The target is a zinc finger DksA/TraR C4-type domain-containing protein from Pseudomonadota.

Target sequence: MAGQNMNHPDIDVEQITRQLHDARALLIDQSDESQESRATVMLDQQSVGRLSRMDALQGQAMAKAEEERRQVTIRRIDAALARLETGEFGECIECGEWIAVKRLEWDPTVLKCIECAD

Starting minibinder sequence: PSPVEERVRGMLEKFENPANPPDPYGFAFGMTQLQLLKRAYAEAGELTEEDRRAIDEAYARLSVKMEEAARQ

The predicted pose of the binder on its target:
Amino acid sequence: MAGQNMNHPDIDVEQITRQLHDARALLIDQSDESQESRATVMLDQQSVGRLSRMDALQGQAMAKAEEERRQVTIRRIDAALARLETGEFGECIECGEWIAVKRLEWDPTVLKCIECAD
Amino acid sequence: PSPVEERVRGMLEKFENPANPPDPYGFAFGMTQLQLLKRAYAEAGELTEEDRRAIDEAYARLSVKMEEAARQ
């Protein structure tokens, strides 16, 4: 039967919630630092030579990719926190079975068990 | 082994011992946890050079796995 809050019965909900909040806060801090660093680099590029410009463009592409991954991870964390609040954490969204504890310990933001995840 | 080295070893066992995924976001989450550990010890003034290296090596190891998973 749908238990109300008891999320996955073998998961320490308080520990997972704290872990997710701490991770979220770090990712936001990194996003803010990346924006400041990127702005500084763009100002300096007007005065640099061609080889330095190539290095700066490569660094900019890497920073953009990193920021995109951070934003996806933040969204996944927010979804996991919502499920913890509503008592739905740890249930596969496709088959309804409990996701294995070791899979949730590896990544508490997963939505599907290993069988459904392709 | 220091307390940090024990924590890093435990984290790697978790992240390298499946629930079977070449999922880049799982590895990225592990990389975030390693950065949190490094920050916590640095802020407490307890991060030794040896511990910093242990964390950075684990981070690089997971980064390689994340990139491999993302190419699939």

All structures and outcomes here are computed predictions, untested by experiment.

## Round 1: Phe15

Here tryptophan in place of the binder's Phe15 is predicted to keep binding about steady. Either ring, projecting from helix 1, rests against the target's Trp106, and the larger one finds no new partner. The starting design remains the parent sequence, the best so far and the base for the next mutation.

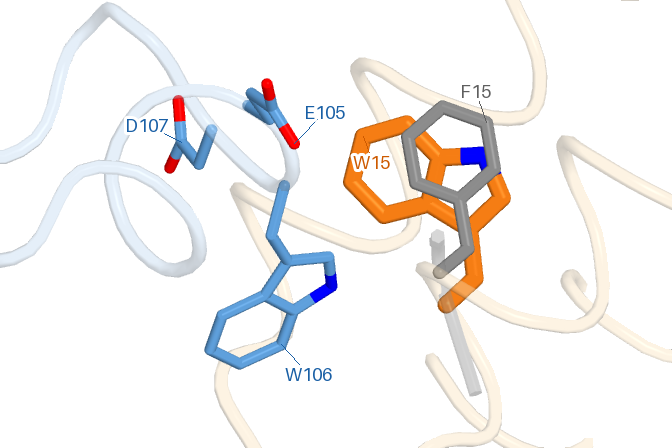
Tryptophan (orange) in place of Phe15 (gray), with target Glu105, Trp106 and Asp107 in blue. In every panel, a dashed line is a polar contact in that particular model; some don't hold up in repeat predictions, and the text doesn't count them.

## Round 2: Ala28

With leucine in place of Ala28, the binder is expected to bind more strongly. Alanine at this helix 2 position has no lasting target contact, whereas leucine reaches the target's Arg69, whose hydrocarbon stem can accommodate a nonpolar neighbor. Binder Tyr25 and Glu67 also engage that arginine, though two contacts elsewhere lapse. This variant becomes the parent sequence.

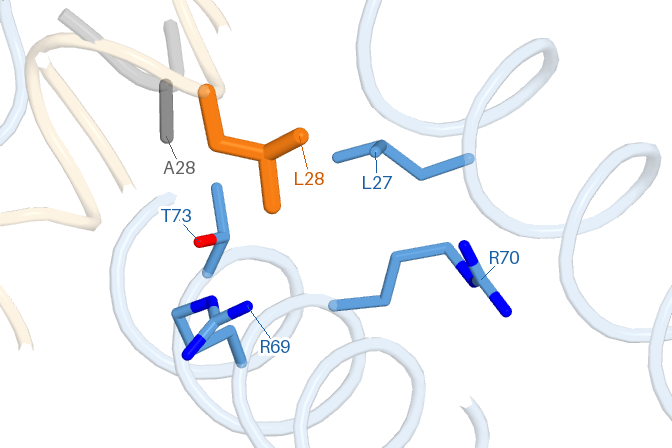
Leucine in place of Ala28, with target Leu27, Arg69, Arg70 and Thr73.

## Round 3: Pro21, Pro24 and Gly26

The variant with lysine in place of Pro21, aspartate in place of Pro24 and serine in place of Gly26 is predicted to engage the target far more strongly. Neither proline holds a target contact, and the glycine only grazes target Trp106 and Asp107.

In the binder's loop, Lys21 now lies against target Ile114 and Ala117 and hydrogen-bonds to the Ile114 backbone. In helix 2, Asp24 forms a salt bridge with target Arg69, while Ser26 meets target Trp106 and hydrogen-bonds to Asp107. Because the mutations arrive together, none can take the credit alone. All three enter the parent sequence.

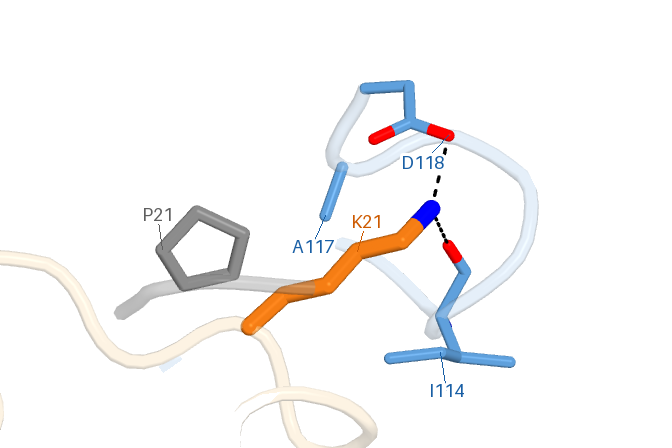
Lysine in place of Pro21, with target Ile114, Ala117 and Asp118.

## Round 4: Ser26

Against the parent sequence, arginine in place of Ser26 is predicted to be far worse. It forms a salt bridge with target Asp107, but gives up serine's hydrogen bond and Trp106 contact and brings a positive charge near target Arg76. Crowding and repulsion probably outweigh the new pairing, and serine stays.

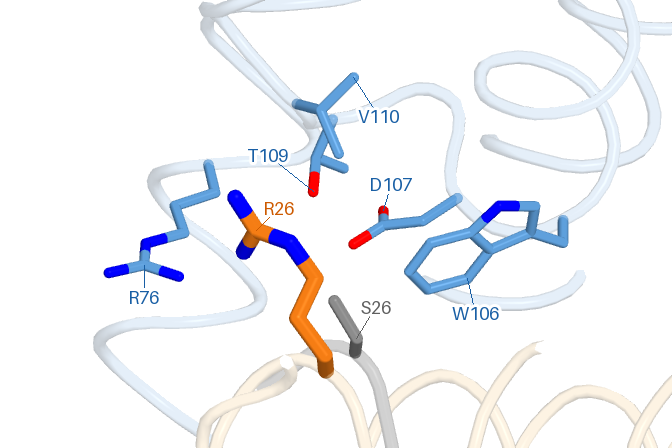
Arginine in place of Ser26, with target Arg76, Trp106, Asp107 and Val110.

## Round 5: Asn20, Asp23 and Gln35

With methionine in place of Asn20, glutamate in place of Asp23 and leucine in place of Gln35, predicted affinity falls steeply. In the loop, Met20 still touches target Trp106 but lacks the backbone hydrogen bond to Arg103, and Glu23 keeps the salt bridge with target Arg76. On helix 2, Leu35 stays against target Leu26 but cannot hydrogen-bond to Gln30. Binder Asp24 also lets go of target Arg69. The lost polar links may explain the drop, though no single mutation can be blamed. None is kept.

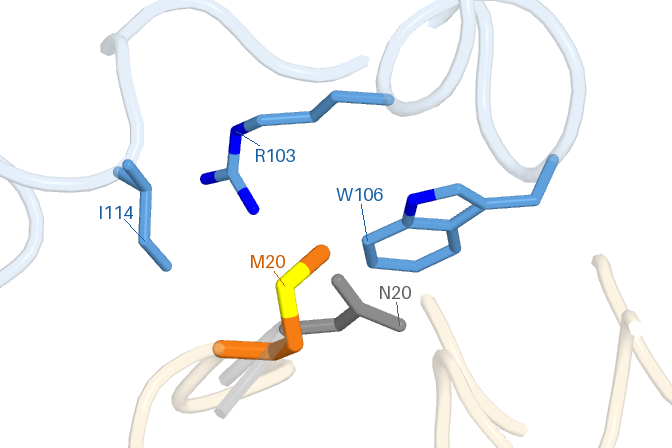
Methionine in place of Asn20, with target Arg103, Trp106 and Ile114.

## Round 6: Phe15, Asp24 and Met66

Here isoleucine in place of Phe15, tyrosine in place of Asp24 and glutamine in place of Met66 together lower predicted binding. Ile15 still meets target Trp106. Tyr24 loses the salt bridge with target Arg69, and both it and Gln66, on helix 3, merely skim an arginine that their predecessors lie against. A looser hold on Arg69 is a plausible cause, and the parent sequence stands.

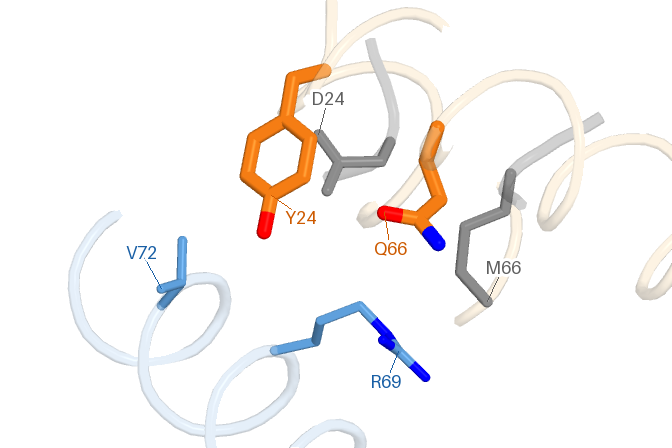
Tyrosine in place of Asp24 and glutamine in place of Met66, with target Arg69 and Val72.

## Round 7: Tyr25

Given alanine in place of Tyr25, the binder is expected to bind far less strongly. The tyrosine, on helix 2, spreads across target Arg69, Val72 and Arg76, while alanine reaches only Arg76. Neighboring binder Asp24 loses its salt bridge too, suggesting that the ring both covers surface and supports nearby contacts. Tyrosine is retained.

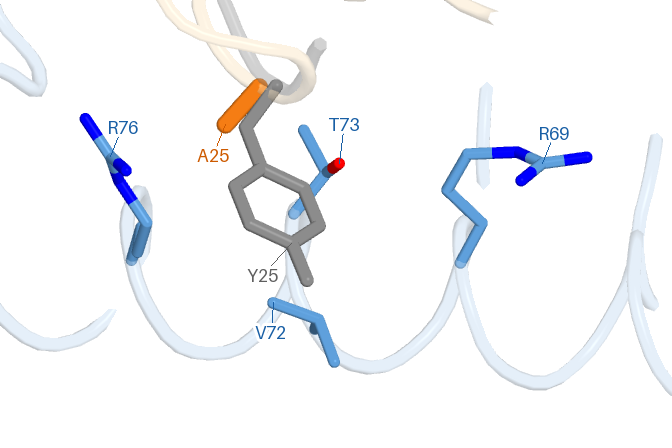
Alanine in place of Tyr25, with target Arg69, Val72, Thr73 and Arg76.

## Round 8: Tyr25

With aspartate in place of Tyr25, modelled engagement with the target fades sharply. Asp25 pairs with target Arg76, but binder Asp23 loses its own bridge to that residue, and the ring's contacts with target Arg69 and Val72 disappear. Taken with the alanine result, this implies that charge cannot replace a broad packing surface here. The mutation is dropped.

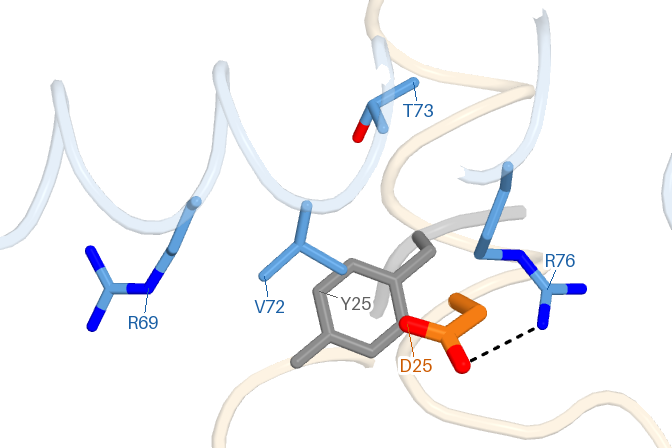
Aspartate in place of Tyr25, with target Arg69, Val72, Thr73 and Arg76.

## Round 9: Ser26

Compared with the parent sequence, tyrosine in place of Ser26 is computed to be far worse. The ring presses on target Asp107 without serine's hydrogen bond, and binder Asp23 loses its bridge to target Arg76. Two chemically different large residues have now fared poorly here, which points to limited room. Serine remains.

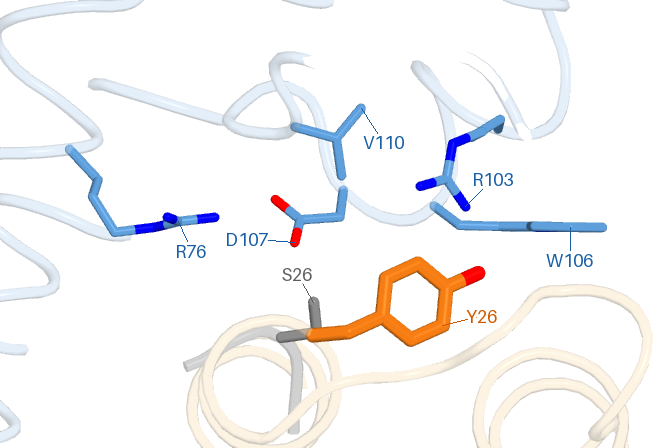
Tyrosine in place of Ser26, with target Arg76, Trp106 and Asp107.

## Round 10: Phe15

Where tryptophan is put in place of Phe15 in the current parent sequence, predicted affinity declines. Contact with target Trp106 persists, but binder Asp24, Leu28 and Phe29 lose packing against target Arg69, Leu27 and Leu20, respectively. The same mutation is neutral in round 1, so its effect seems to depend on the surrounding interface. Phenylalanine stays.

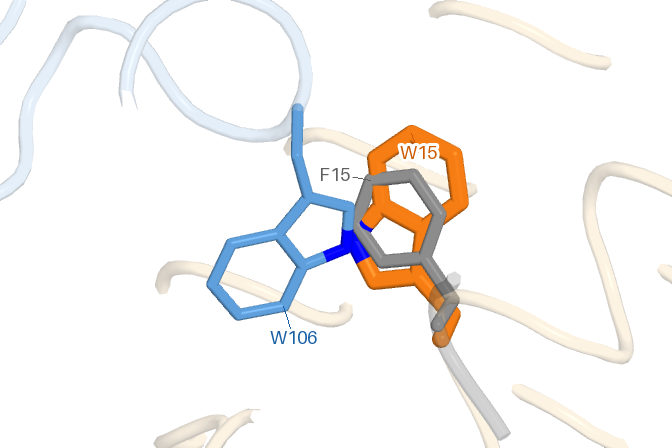
Tryptophan in place of Phe15, with target Trp106.

## Round 11: Leu36

Here phenylalanine in place of Leu36 lowers predicted binding. Leucine, on helix 2, fits against target Asp22, Ala23 and Leu26, and the ring keeps only Asp22 and Leu26. Both side chains are hydrophobic, so shape is the likelier issue. The parent sequence keeps leucine.

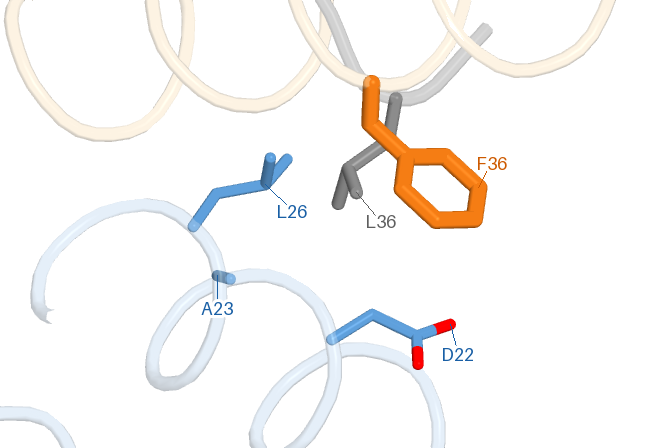
Phenylalanine in place of Leu36, with target Asp22, Ala23 and Leu26.

## Round 12: Asp24

If the binder carries histidine in place of Asp24, it is expected to bind much less strongly. The salt bridge with target Arg69 vanishes, histidine finds no stable partner, and binder Tyr25 also leaves that arginine. This single mutation supports what round 6 suggests, that a negative charge suits the position. Aspartate is retained.

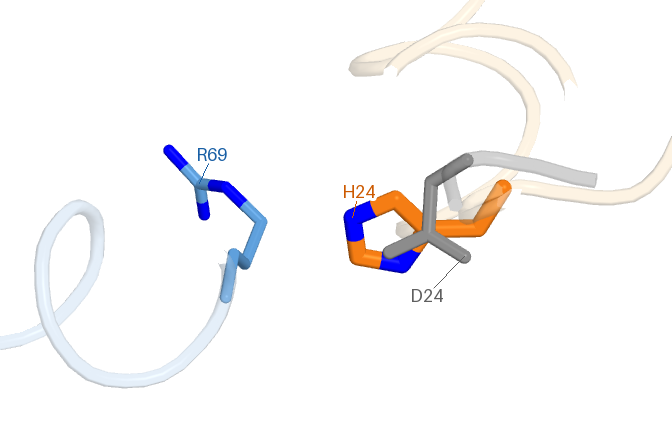
Histidine in place of Asp24, with target Arg69.

## Round 13: Glu67

The variant with tyrosine in place of Glu67 has weaker predicted engagement. On helix 3, glutamate bridges to target Arg69 while sitting near the like-charged target Glu66. Tyrosine removes that repulsion and hydrogen-bonds to Glu66, but the salt bridge it sacrifices is apparently worth more. The parent sequence is unchanged.

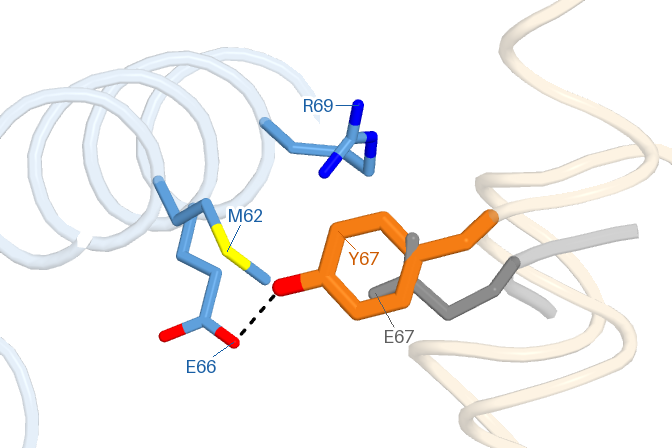
Tyrosine in place of Glu67, with target Met62, Glu66 and Arg69.

## Round 14: Lys21

Relative to the parent sequence, histidine in place of Lys21 is predicted to be far worse. Histidine touches target Ala117 and Asp118 but loses both the packing and the backbone hydrogen bond at Ile114. Lysine's long, flexible chain probably places a hydrogen-bond donor where the short ring cannot. Lysine stays.

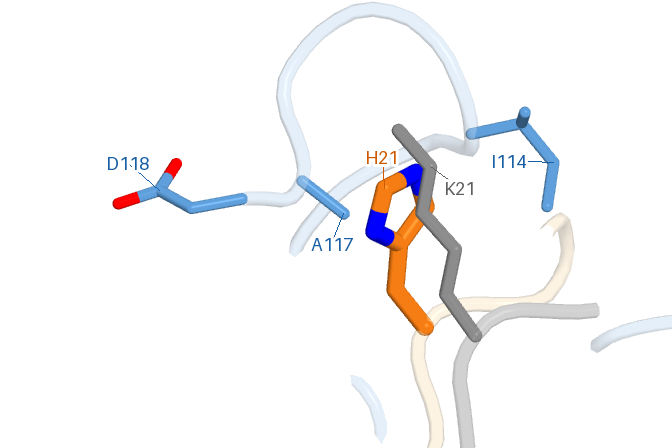
Histidine in place of Lys21, with target Ile114, Ala117 and Asp118.

## Round 15: Lys14

Where tyrosine stands in place of Lys14, predicted affinity climbs. The lysine, on helix 1, touches target Trp106 but sits near the positive charge of target Lys102. Tyrosine lies against both Arg103 and Trp106 of the target. Binder Arg7 and Met11 also reach Trp106, as loop residues Asn20 and Pro22 leave it. Less repulsion and broader packing may both contribute, and this variant becomes the parent sequence.

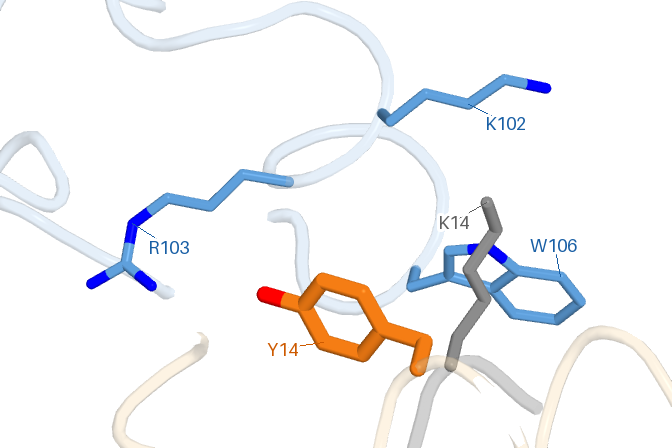
Tyrosine in place of Lys14, with target Lys102, Arg103 and Trp106.

## Round 16: Met66

Here leucine in place of Met66 keeps predicted binding roughly steady. Both nonpolar side chains lean on target Arg69 and appear to do the same job. Methionine is carried forward.

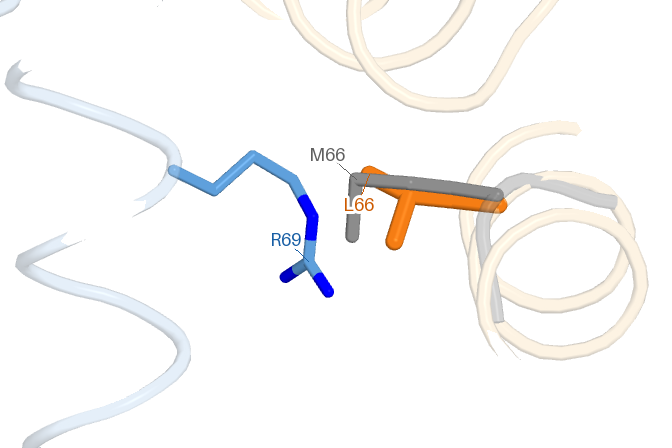
Leucine in place of Met66, with target Arg69.

## Round 17: Gln33

With leucine in place of Gln33, the binder is expected to bind about as strongly. This helix 2 position keeps its contact with target Gln19 but loses the hydrogen bond to it. That bond may add little, or nonpolar packing may compensate. The parent sequence keeps glutamine.

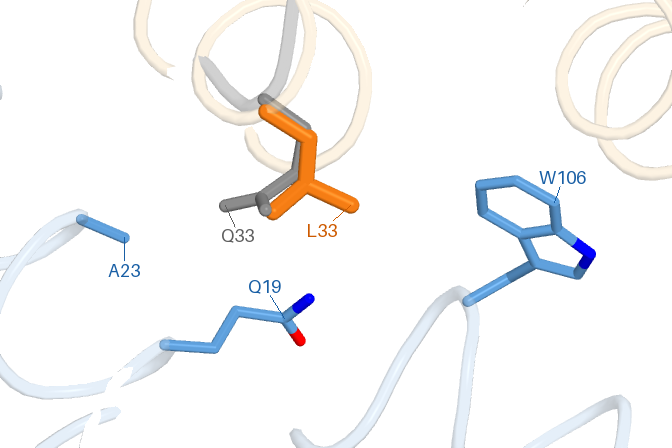
Leucine in place of Gln33, with target Gln19, Ala23 and Trp106.

## Round 18: Arg39

For the variant with glutamate in place of Arg39, modelled engagement remains about level. Either residue at this point on helix 2 only brushes target Leu26, which may be why reversing the charge matters little. Binder Gln35 loses its hydrogen bond to target Gln30 at no evident cost. Arginine stays.

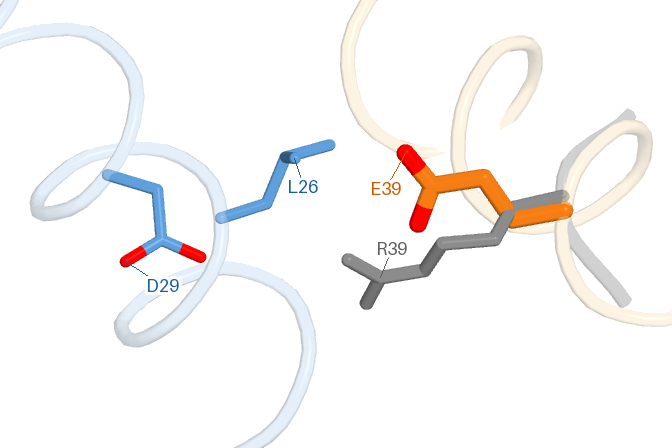
Glutamate in place of Arg39, with target Leu26 and Asp29.

## Round 19: Ala19

Set beside the parent sequence, methionine in place of Ala19 is predicted to be about equivalent. Both residues make only glancing contact from the loop to target Ile114, so the extra length seems to go unused. The mutation is not adopted.

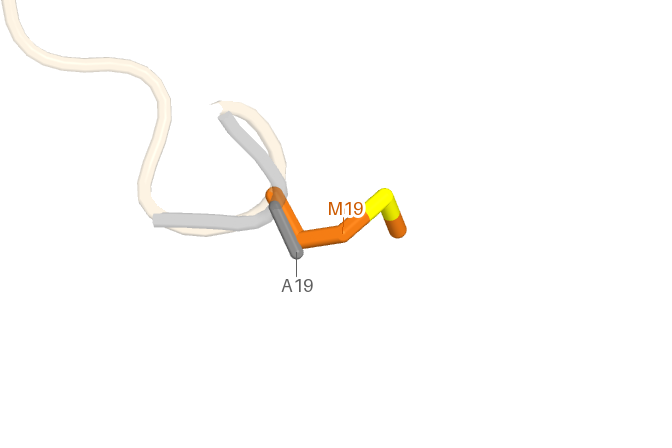
Methionine in place of Ala19, with no target residue near enough to draw.

## The best design

The best design is the round 15 variant, predicted to bind far better than the start. It carries tyrosine in place of Lys14, lysine in place of Pro21, aspartate in place of Pro24, serine in place of Gly26 and leucine in place of Ala28.

Final sequence: PSPVEERVRGMLEYFENPANKPDDYSFLFGMTQLQLLKRAYAEAGELTEEDRRAIDEAYARLSVKMEEAARQ

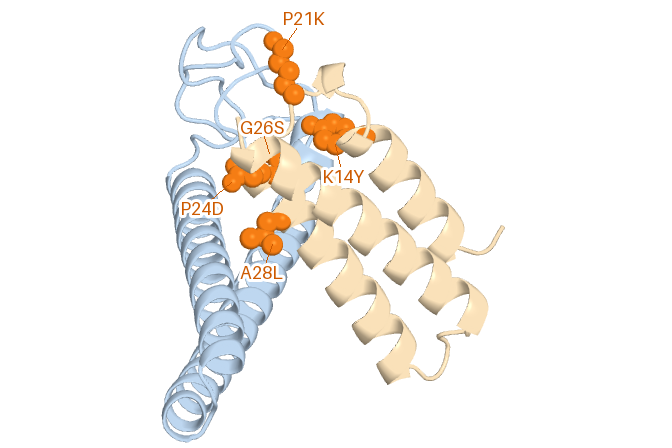
The final complex, with the target pale blue, the binder pale orange and side chains that differ from the start as orange spheres.

## What this target wants

The predictions favor surrounding the target's Arg69 with both charge and packing: acidic residues at binder positions 24 and 67, a broad aromatic ring at 25, and nonpolar side chains at 28 and 66. Around the target's Trp106 and Asp107, they favor tyrosine at binder position 14, phenylalanine at 15 and a small hydrogen-bond donor at 26. In the binder's loop, lysine at 21 suits the backbone of target Ile114, and further along, leucine at 36 suits the target helix bearing Ala23 and Leu26. Binder Phe29 sits among target Leu20, Ile77 and Pro108, and binder Asp23 pairs with target Arg76, though neither is tested by a mutation of its own alone.

The predictions disfavor bulky residues at binder position 26, small ones at 25, histidine at 21, tryptophan at 15, phenylalanine at 36 and removal of either acid that pairs with target Arg69. Binder positions 19, 33 and 39 tolerate the substitutions tried, with no predicted gain.